Researcher: The target is a UspA domain-containing protein from Platyhelminthes: MSDEPRFSLSPSTDSVESCGNTKLADASRHILMPVDDSEHSQRAFRWYLDHIMRPGDGLYLTHVVEPMSPGMNYAKASKSPAIKEEFTRHINELVQEGRVLRSKFIAECESRDLPAKFTLHVGTKPAEHIVRVAQEQGFDMIVMGNRGIGTVRRTLLGSFSDHIIHNAGLPVIIVPPPKVPKKK

The starting minibinder is: MKKQFSLELEVVDKDGKEYVIAIVTFDGEPKIFNLSDDELDLGDRPIDANNKEKSIKEISDLFLKYFKENQ

The predicted pose of the binder on its target:
Amino acid sequence: MSDEPRFSLSPSTDSVESCGNTKLADASRHILMPVDDSEHSQRAFRWYLDHIMRPGDGLYLTHVVEPMSPGMNYAKASKSPAIKEEFTRHINELVQEGRVLRSKFIAECESRDLPAKFTLHVGTKPAEHIVRVAQEQGFDMIVMGNRGIGTVRRTLLGSFSDHIIHNAGLPVIIVPPPKVPKKK
Amino acid sequence: MKKQFSLELEVVDKDGKEYVIAIVTFDGEPKIFNLSDDELDLGDRPIDANNKEKSIKEISDLFLKYFKENQ
């Protein structure tokens, strides 16, 4: 049974851990929640707070994105100062979006006295990252929306959720979008 | 062996002031970047870049290195 959450990567980061995270490590139940800036993530987050949350929970929110800007070519970026500068600006945008998203979710968790941590992960294989974290960190469940992570840059929404469900090896709760009224 | 780039945002409270940092892991020991406007001193722990603009540039350089090595 691991008492070290994923955000605590190694002993070399011990001195930079924020002062509040010991409550998170001591939680009796650890929840992993992939999120993005969408109504699907907000709905899943609300559902967790209203219907799943228990005293003693610790919530690990993670925003996973691919580093590519649409249309950007890595070969061009490495060989052109102007294109490299555009890539640097894109990375800054991803970081700033992550900071904003963090503040929204963490503020709500704080108002509920829910120990929580938010991570931004930038990498090429978002679903594999979630599975890896789930397997390495000892989470008790995953709660996510139908279109949680990377959906802006992906058209295969089912493959993200499907990969996590089949490979995580722990309970997964998927909160679907509300029903669309049928047209006559 | 395929390496993974990880960037994690943390909030650090130092002397009554909040700082936002990025902890970046790619190849070896984690690197720490200060994303706040004011300099942060963590004592024994070195900070790889202590300026927001420099931090973003160095993070970007690490990403480009990661993609070159994982093509």
């Amino acid at each position: 049974m691991s008492d070290e959450p994923r955000f605590s990567l190694s002993p070399s980061t011990d001195s930079v851990e924020s002062c509040g995270n010991t409550k998170l490590a001591d939680a009796s139940r650890h929840i992993l929640m992939p999120v993005d800036d969408s109504e699907h993530s907000q709905r899943a987050f609300r559902w967790y707070l209203d219907h799943i949350m228990r005293p003693g929970d610790g919530l690990y929110l993670t925003h996973v994105v691919e580093p590519m800007s649409p249309g950007m070519n890595y070969a061009k970026a490495s060989k052109s100062p102007a294109i490299k500068e555009e890539f640097t600006r894109h990375i800054n945008e991803l970081v700033q979006e992550g900071r904003v998203l963090r503040s929204k979710f963490i503020a709500e968790c704080e108002s509920r006295d829910l120990p929580a941590k938010f991570t931004l992960h930038v990498g090429t294989k978002p679903a594999e990252h979630i599975v890896r974290v789930a397997q390495e960190q000892g989470f008790d469940m995953i709660v996510m929306g139908n279109r949680g992570i990377g959906t802006v840059r992906r058209t295969l929404l089912g493959s993200f959720s499907d990969h996590i469900i089949h490979n995580a090896g722990l309970p997964v709760i998927i909160v679907p979008p509300p029903k669309v009224p049928k047209k006559k | 062996m395929k390496k993974q780039f990880s960037l994690e945002l943390e909030v650090v409270d130092k002397d009554g002031k909040e700082y936002v940092i990025a902890i970046v892991t790619f190849d070896g020991e984690p690197k720490i970047f200060n994303l706040s406007d004011d300099e942060l001193d963590l004592g024994d722990r070195p900070i790889d870049a202590n300026n927001k603009e420099k931090s973003i540039k160095e993070i970007s350089d690490l990403f480009l290195k990661y993609f070159k090595e994982n093509q």

Modeller: Every structure here, and every gain, loss or tie, is a computational estimate rather than a measurement.

Researcher: Can you tell me whether Q4H with R45K makes this a weaker binder?

Modeller: Not weaker, just equivalent in the prediction. Both sit in binder loops. Position 4 only grazes the target's R132 as either residue. At position 45, lysine keeps the positive charge and rests against target S15, where arginine makes a hydrogen bond. The starting design remains the running best.

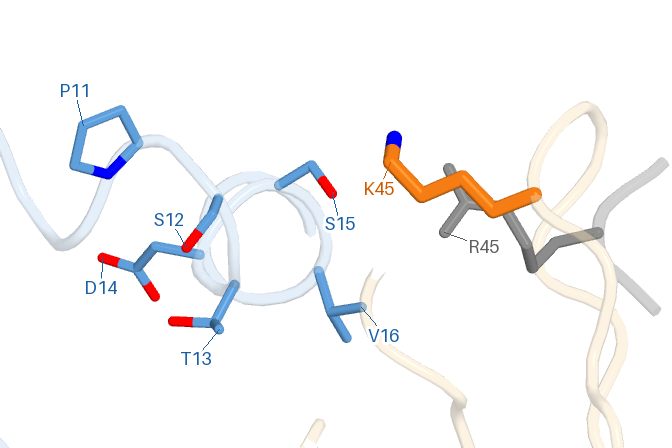
R45K beside target residues P11 through V16, with the old side chain gray, the new one orange and the target's residues blue. Here and below, any dashes link polar atoms that lie close in one sampled model; a bond that most other predictions lack is treated as absent in the text.

Researcher: How would L9F change the interaction with the target?

Modeller: It isn't expected to change it much. Leucine, in the binder's first strand, lies against target G98, R99 and L120, while phenylalanine meets target V95 instead. That looks like an even exchange of packing, and L9 stays.

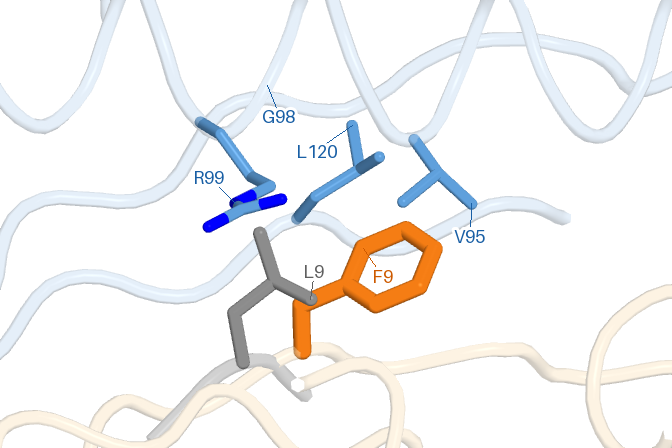
L9F with target V95, G98, R99 and L120.

Researcher: Does P30E confer improved recognition of the target?

Modeller: No; predicted recognition is essentially unaffected. This third-strand proline only brushes target S12, and glutamate finds no lasting partner, so little seems to be at stake. P30 stays.

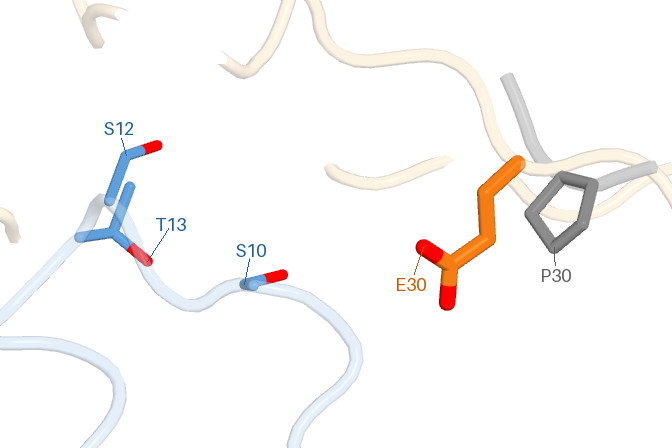
P30E near target S10, S12 and T13.

Researcher: Say we engineer F5L into the binder. Gain, loss, or no real change in binding?

Modeller: A predicted gain, and it becomes the running best. Position 5's own contacts don't explain it: phenylalanine skims target H121, V122 and G123, and leucine skims H121 and V122. Further along the first strand, though, binder L7 gains a backbone hydrogen bond with target L120 as binder L9 loses its packing there, and binder E8 takes over from E10 in the salt bridge to target K117. The smaller side chain may let the binder's strand pair better with the target's.

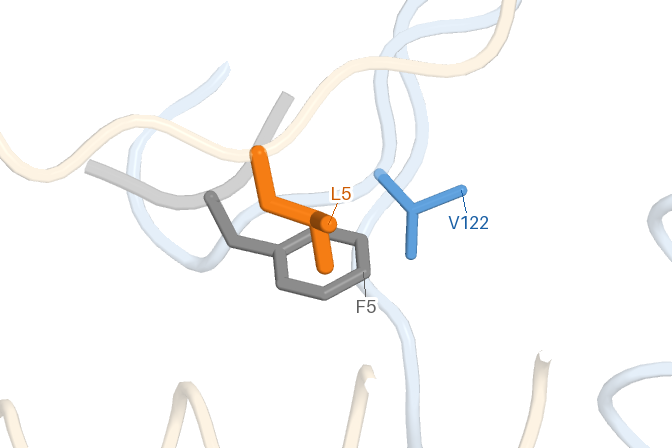
F5L beside target V122.

Researcher: Any binding benefit from L64R?

Modeller: None. It's a predicted liability, so L64 stays. This helix leucine sits against target K84 and F87. Arginine still reaches both, but brings a positive charge close to that lysine, which probably repels it. The recently gained backbone bond to target L120 and binder E8's salt bridge also go, although a backbone bond to target V122 appears.

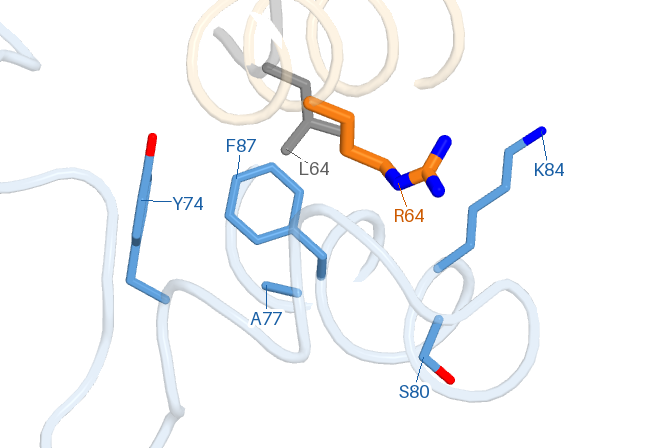
L64R among target Y74, A77, K84 and F87.

Researcher: I wonder whether D13K weakens binding.

Modeller: Not weaker; it's computed to be about equal. The first-strand aspartate has no regular partner, while the lysine's backbone hydrogen-bonds with that of target E17. Meanwhile binder E10 loses a salt bridge to target R102, perhaps offsetting this. The running best is unchanged.

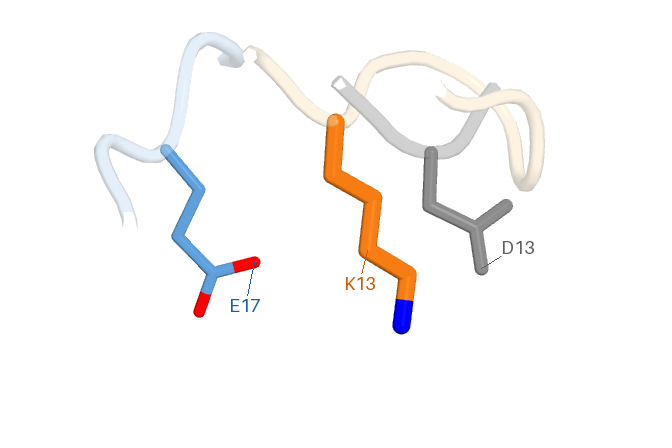
D13K beside target E17.

Researcher: How would F63L together with L64F change the interaction?

Modeller: They are predicted to strengthen it, and both join F5L in the running best. In the binder's helix, L63 keeps the contacts with target F87, I91 and V122. F64 retains target K84 and F87 and extends to Y74, A77 and S78. A larger nonpolar ring plausibly fills that partly aromatic patch better, though this variant can't separate the two substitutions.

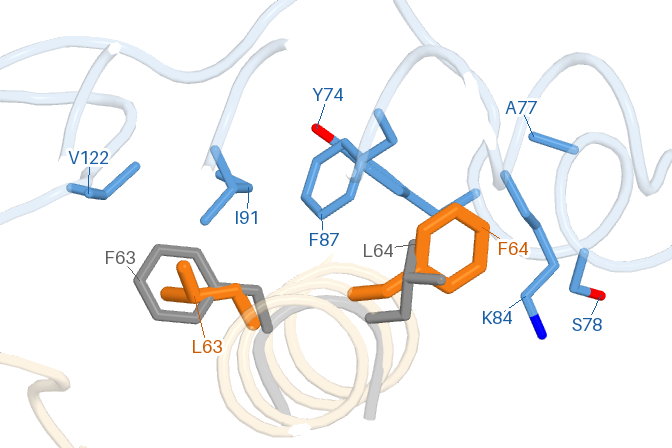
F63L and L64F with target Y74, A77, S78, K84, F87, I91 and V122.

Researcher: Does E10D plus F67I improve recognition?

Modeller: No, predicted recognition worsens sharply, and neither is kept. The shorter aspartate loses the first strand's salt bridge with target R102. On the helix, isoleucine holds target P67, Y74 and F87 but gives up V122, G123 and T124. The binder's terminal Q71 also lets go of target M72, N73 and Y74. Either substitution, or the combination, could be responsible.

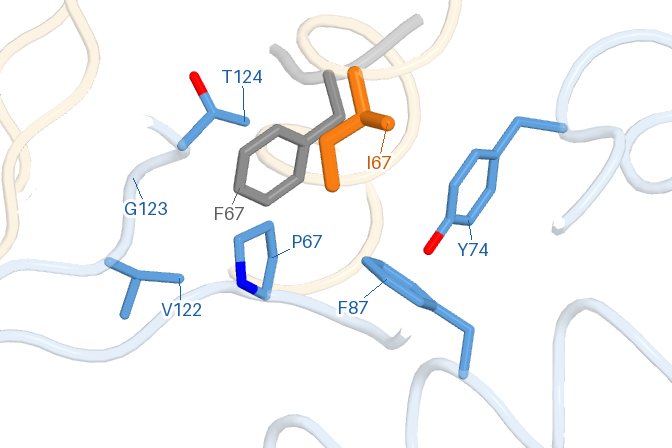
F67I with target P67, Y74, F87, V122, G123 and T124.

Researcher: Say we pair F67I with V20S instead. Gain, loss, or no real change?

Modeller: No real change in modelled binding, so the running best stands. In the second strand, serine replaces valine's packing against target R99 with a hydrogen bond. Binder I67 again loses target V122 through T124, but now picks up M68, and binder L5 gains a backbone bond with target V122. So F67I can be tolerated, depending on what accompanies it.

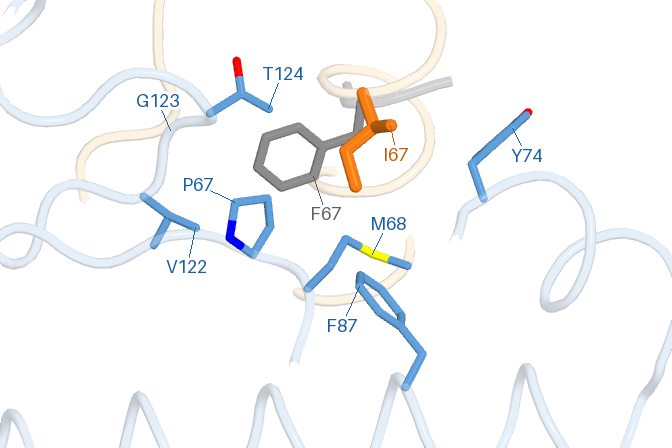
F67I with target P67, M68, Y74, F87 and V122 through T124.

Researcher: Any binding benefit from F64N?

Modeller: None. It's a severe predicted liability. Phenylalanine nestles among target Y74, A77, S78, K84 and F87, whereas with asparagine the binder can't be placed reliably at all. I infer that a small polar amide can't replace the ring's broad nonpolar surface, and that binder F64 is an anchor. It stays.

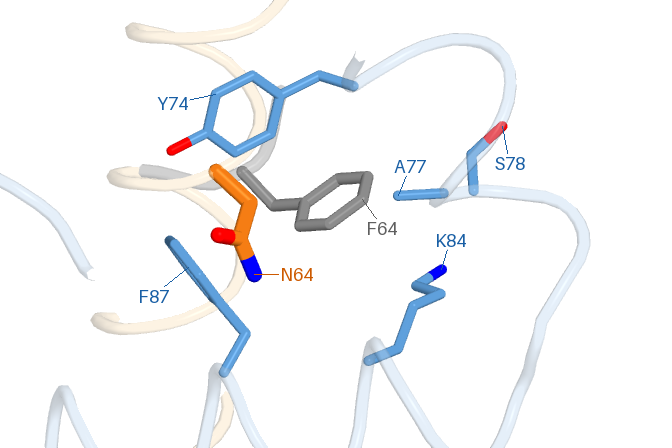
F64N, superimposed on the earlier design's pose, with target Y74, A77, S78, K84 and F87.

Researcher: Could you tell me whether F64N combined with F67L makes a weaker binder?

Modeller: Yes, a far weaker one than the running best, by prediction. Asparagine makes only glancing contact with target Y74, S78 and F87. Leucine keeps target P67, Y74 and F87 but loses V122 through T124, and binder L9's backbone bond with target F118 disappears. Since F64N is so damaging alone, it could account for this, and F67L doesn't rescue it. Neither carries forward.

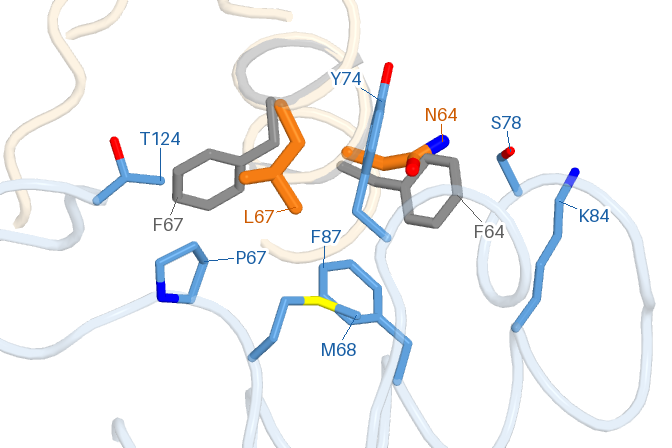
F64N and F67L with target P67, M68, Y74, S78, K84, F87 and T124.

Researcher: What would Q4E and I56Y do to the interaction?

Modeller: They are expected to weaken it greatly, so both are dropped. The loop glutamine hydrogen-bonds to target H129 and leans on R132; glutamate holds neither. On the helix, tyrosine keeps isoleucine's contacts with target N92 and V95 and adds a hydrogen bond to Q96. Yet the binder shifts, and its first strand loses hydrogen bonds to target L120 and H121. The added bulk or the lost loop contact might be the cause.

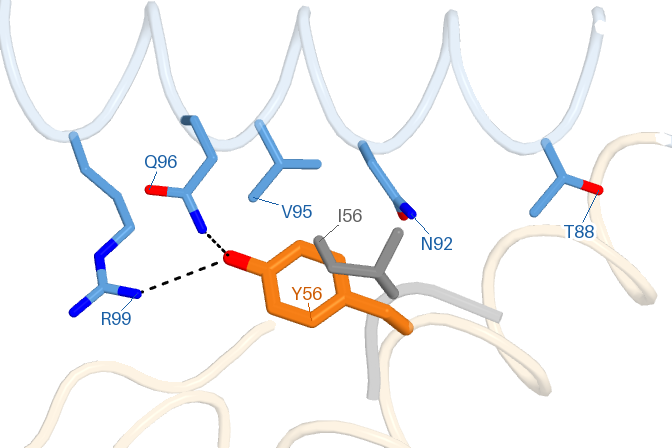
I56Y with target T88, N92, V95, Q96 and R99.

Researcher: Does F64Y give better recognition of the target?

Modeller: No, computed recognition is much worse. Tyrosine still meets target Y74, A77, K84 and F87, but loses S78. The binder moves, breaking hydrogen bonds to target F118, H121 and H129. The only chemical addition is a hydroxyl, so the patch seems to lack the room or the polar partner for it. F64 stays.

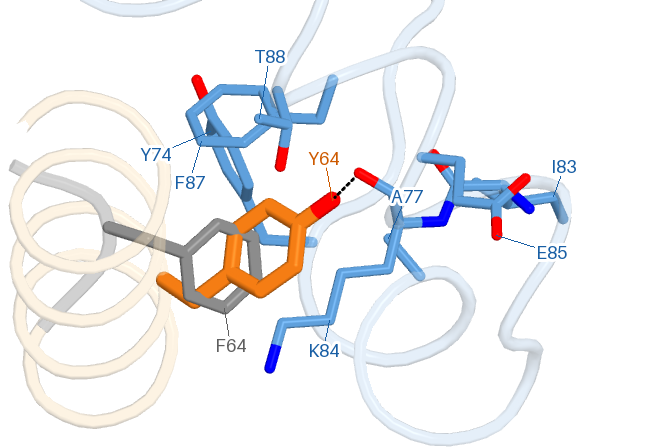
F64Y among target Y74, A77, K84, F87 and their neighbours.

Researcher: Suppose we introduce K2W and I56E. Gain, loss, or no real change?

Modeller: A large predicted loss, and neither is retained. The loop lysine hardly reaches target R132, and tryptophan settles on nothing. Glutamate at 56 keeps target N92 but loses V95, and the first strand's hydrogen bonds to target F118 and H121 go. A charged group probably suits that valine poorly, but I56E isn't isolated here.

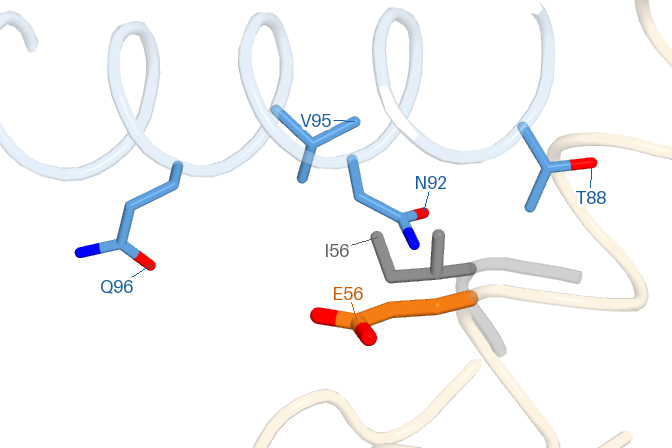
I56E with target T88, N92, V95 and Q96.

Researcher: Any binding benefit from L63F with F67I?

Modeller: Yes, a predicted benefit, and this becomes the running best. The restored F63 keeps target F87, I91 and V122 and adds V65 and P67. Binder I67 gives up target V122 through T124, keeps P67, Y74 and F87, and adds M68. The binder repositions, exchanging hydrogen bonds to target H121 and H129 for ones to E136 and the V122 backbone. Positions 63 and 67 are a helical turn apart, so a larger residue at one may fit well with a smaller one at the other. The credit belongs to the pair.

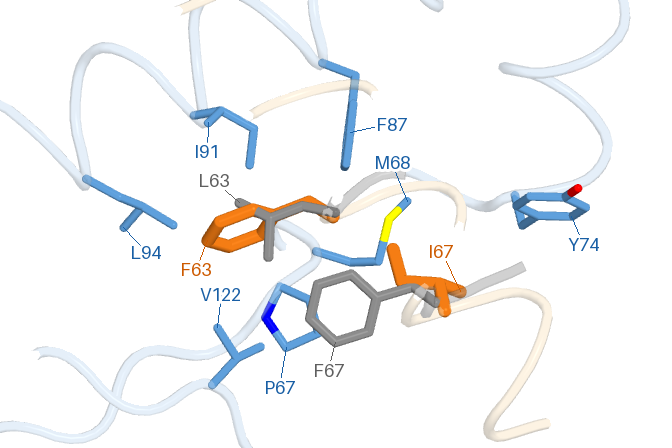
L63F and F67I with target P67, M68, Y74, F87, I91, L94 and V122.

Researcher: I wonder whether D13K makes this version a weaker binder.

Modeller: Not weaker, again just equivalent in the prediction. Here the aspartate touches target R6, while lysine has no consistent contact, which suggests that touch contributes little. D13 stays.

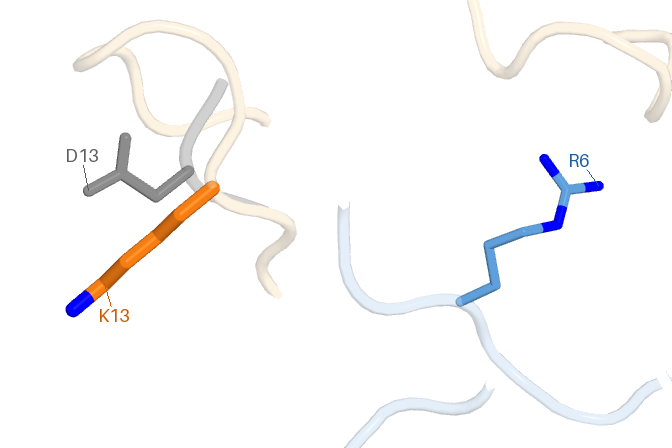
D13K near target R6.

Researcher: How would Y66W alter the interaction?

Modeller: It is predicted to weaken it substantially, so Y66 stays. This helix tyrosine lies against target P67 and V122 and hydrogen-bonds to the V122 backbone. Tryptophan contacts target T124 instead, and binder L5 also loses its packing and backbone bond with target V122. The bulkier ring, lacking the hydroxyl, apparently can't fit the same way beside the paired strands.

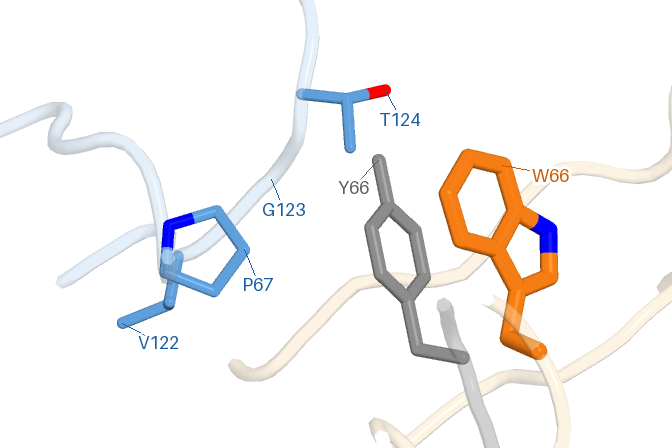
Y66W with target P67, V122, G123 and T124.

Researcher: Does E10D with D13K confer improved recognition?

Modeller: No; modelled recognition is about the same, and the running best stands. Binder K13 again leaves target R6, but this time D10 keeps the salt bridge with target R102. This variant contains both D10 and I67, so their earlier poor showing seems to depend on the surrounding sequence and pose.

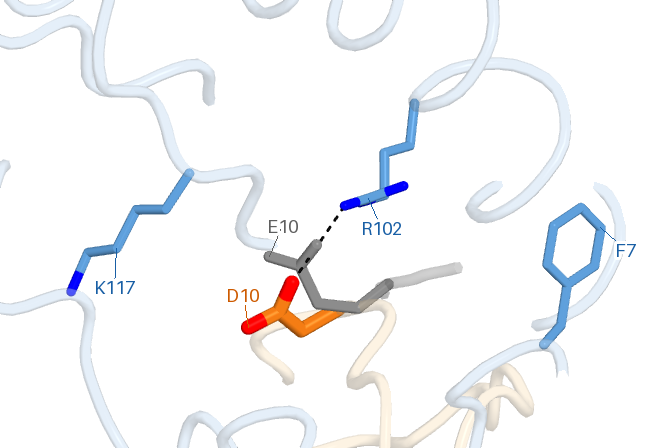
E10D with target F7, R102 and K117.

Researcher: Which design ranks best overall?

Modeller: The one carrying F5L, L64F and F67I, with position 63 back at phenylalanine. It is predicted to bind far better than the start, with a confidently modelled interface.

Its sequence is: MKKQLSLELEVVDKDGKEYVIAIVTFDGEPKIFNLSDDELDLGDRPIDANNKEKSIKEISDLFFKYIKENQ

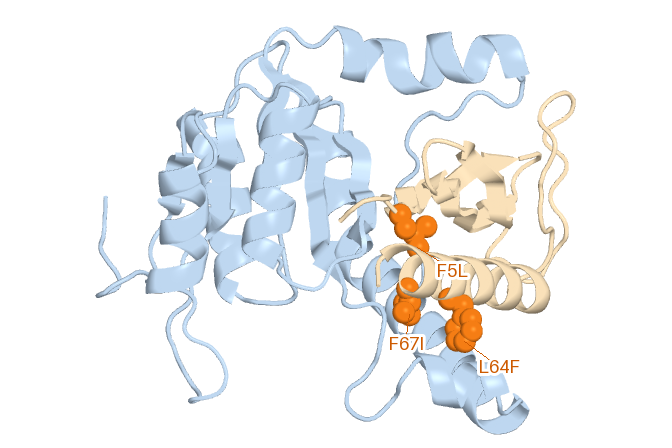
The whole final complex, with the target pale blue, the binder pale orange and the side chains that differ from the start as orange spheres.

Researcher: So what does this target want from a binder?

Modeller: The predictions favor a paired strand alongside a closely fitted, largely nonpolar helix face. Binder L5, L7 and L9 make backbone hydrogen bonds and pack with target V122, L120 and F118, respectively, and leucine is preferred to phenylalanine at 5. Acidic residues at binder positions 8 and 10 meet target K117 and R102.

On the helix, they favor phenylalanine at 64 against target Y74, A77, S78 and F87, and phenylalanine at 63 together with isoleucine at 67 around target P67 and F87. Tyrosine at 66 supplies both packing and a hydrogen bond at target V122. Isoleucine at 56 appears to suit target V95, though that evidence comes only from paired substitutions.

They argue against arginine, asparagine or even tyrosine at binder position 64, tryptophan at 66 and, less certainly, tyrosine or glutamate at 56. The substitutions at peripheral positions 13, 30 and 45 make little difference. Many of the poorer helix variants also lose hydrogen bonds along the strand, so the predictions favor side chains that fill their own patch while leaving the strands paired.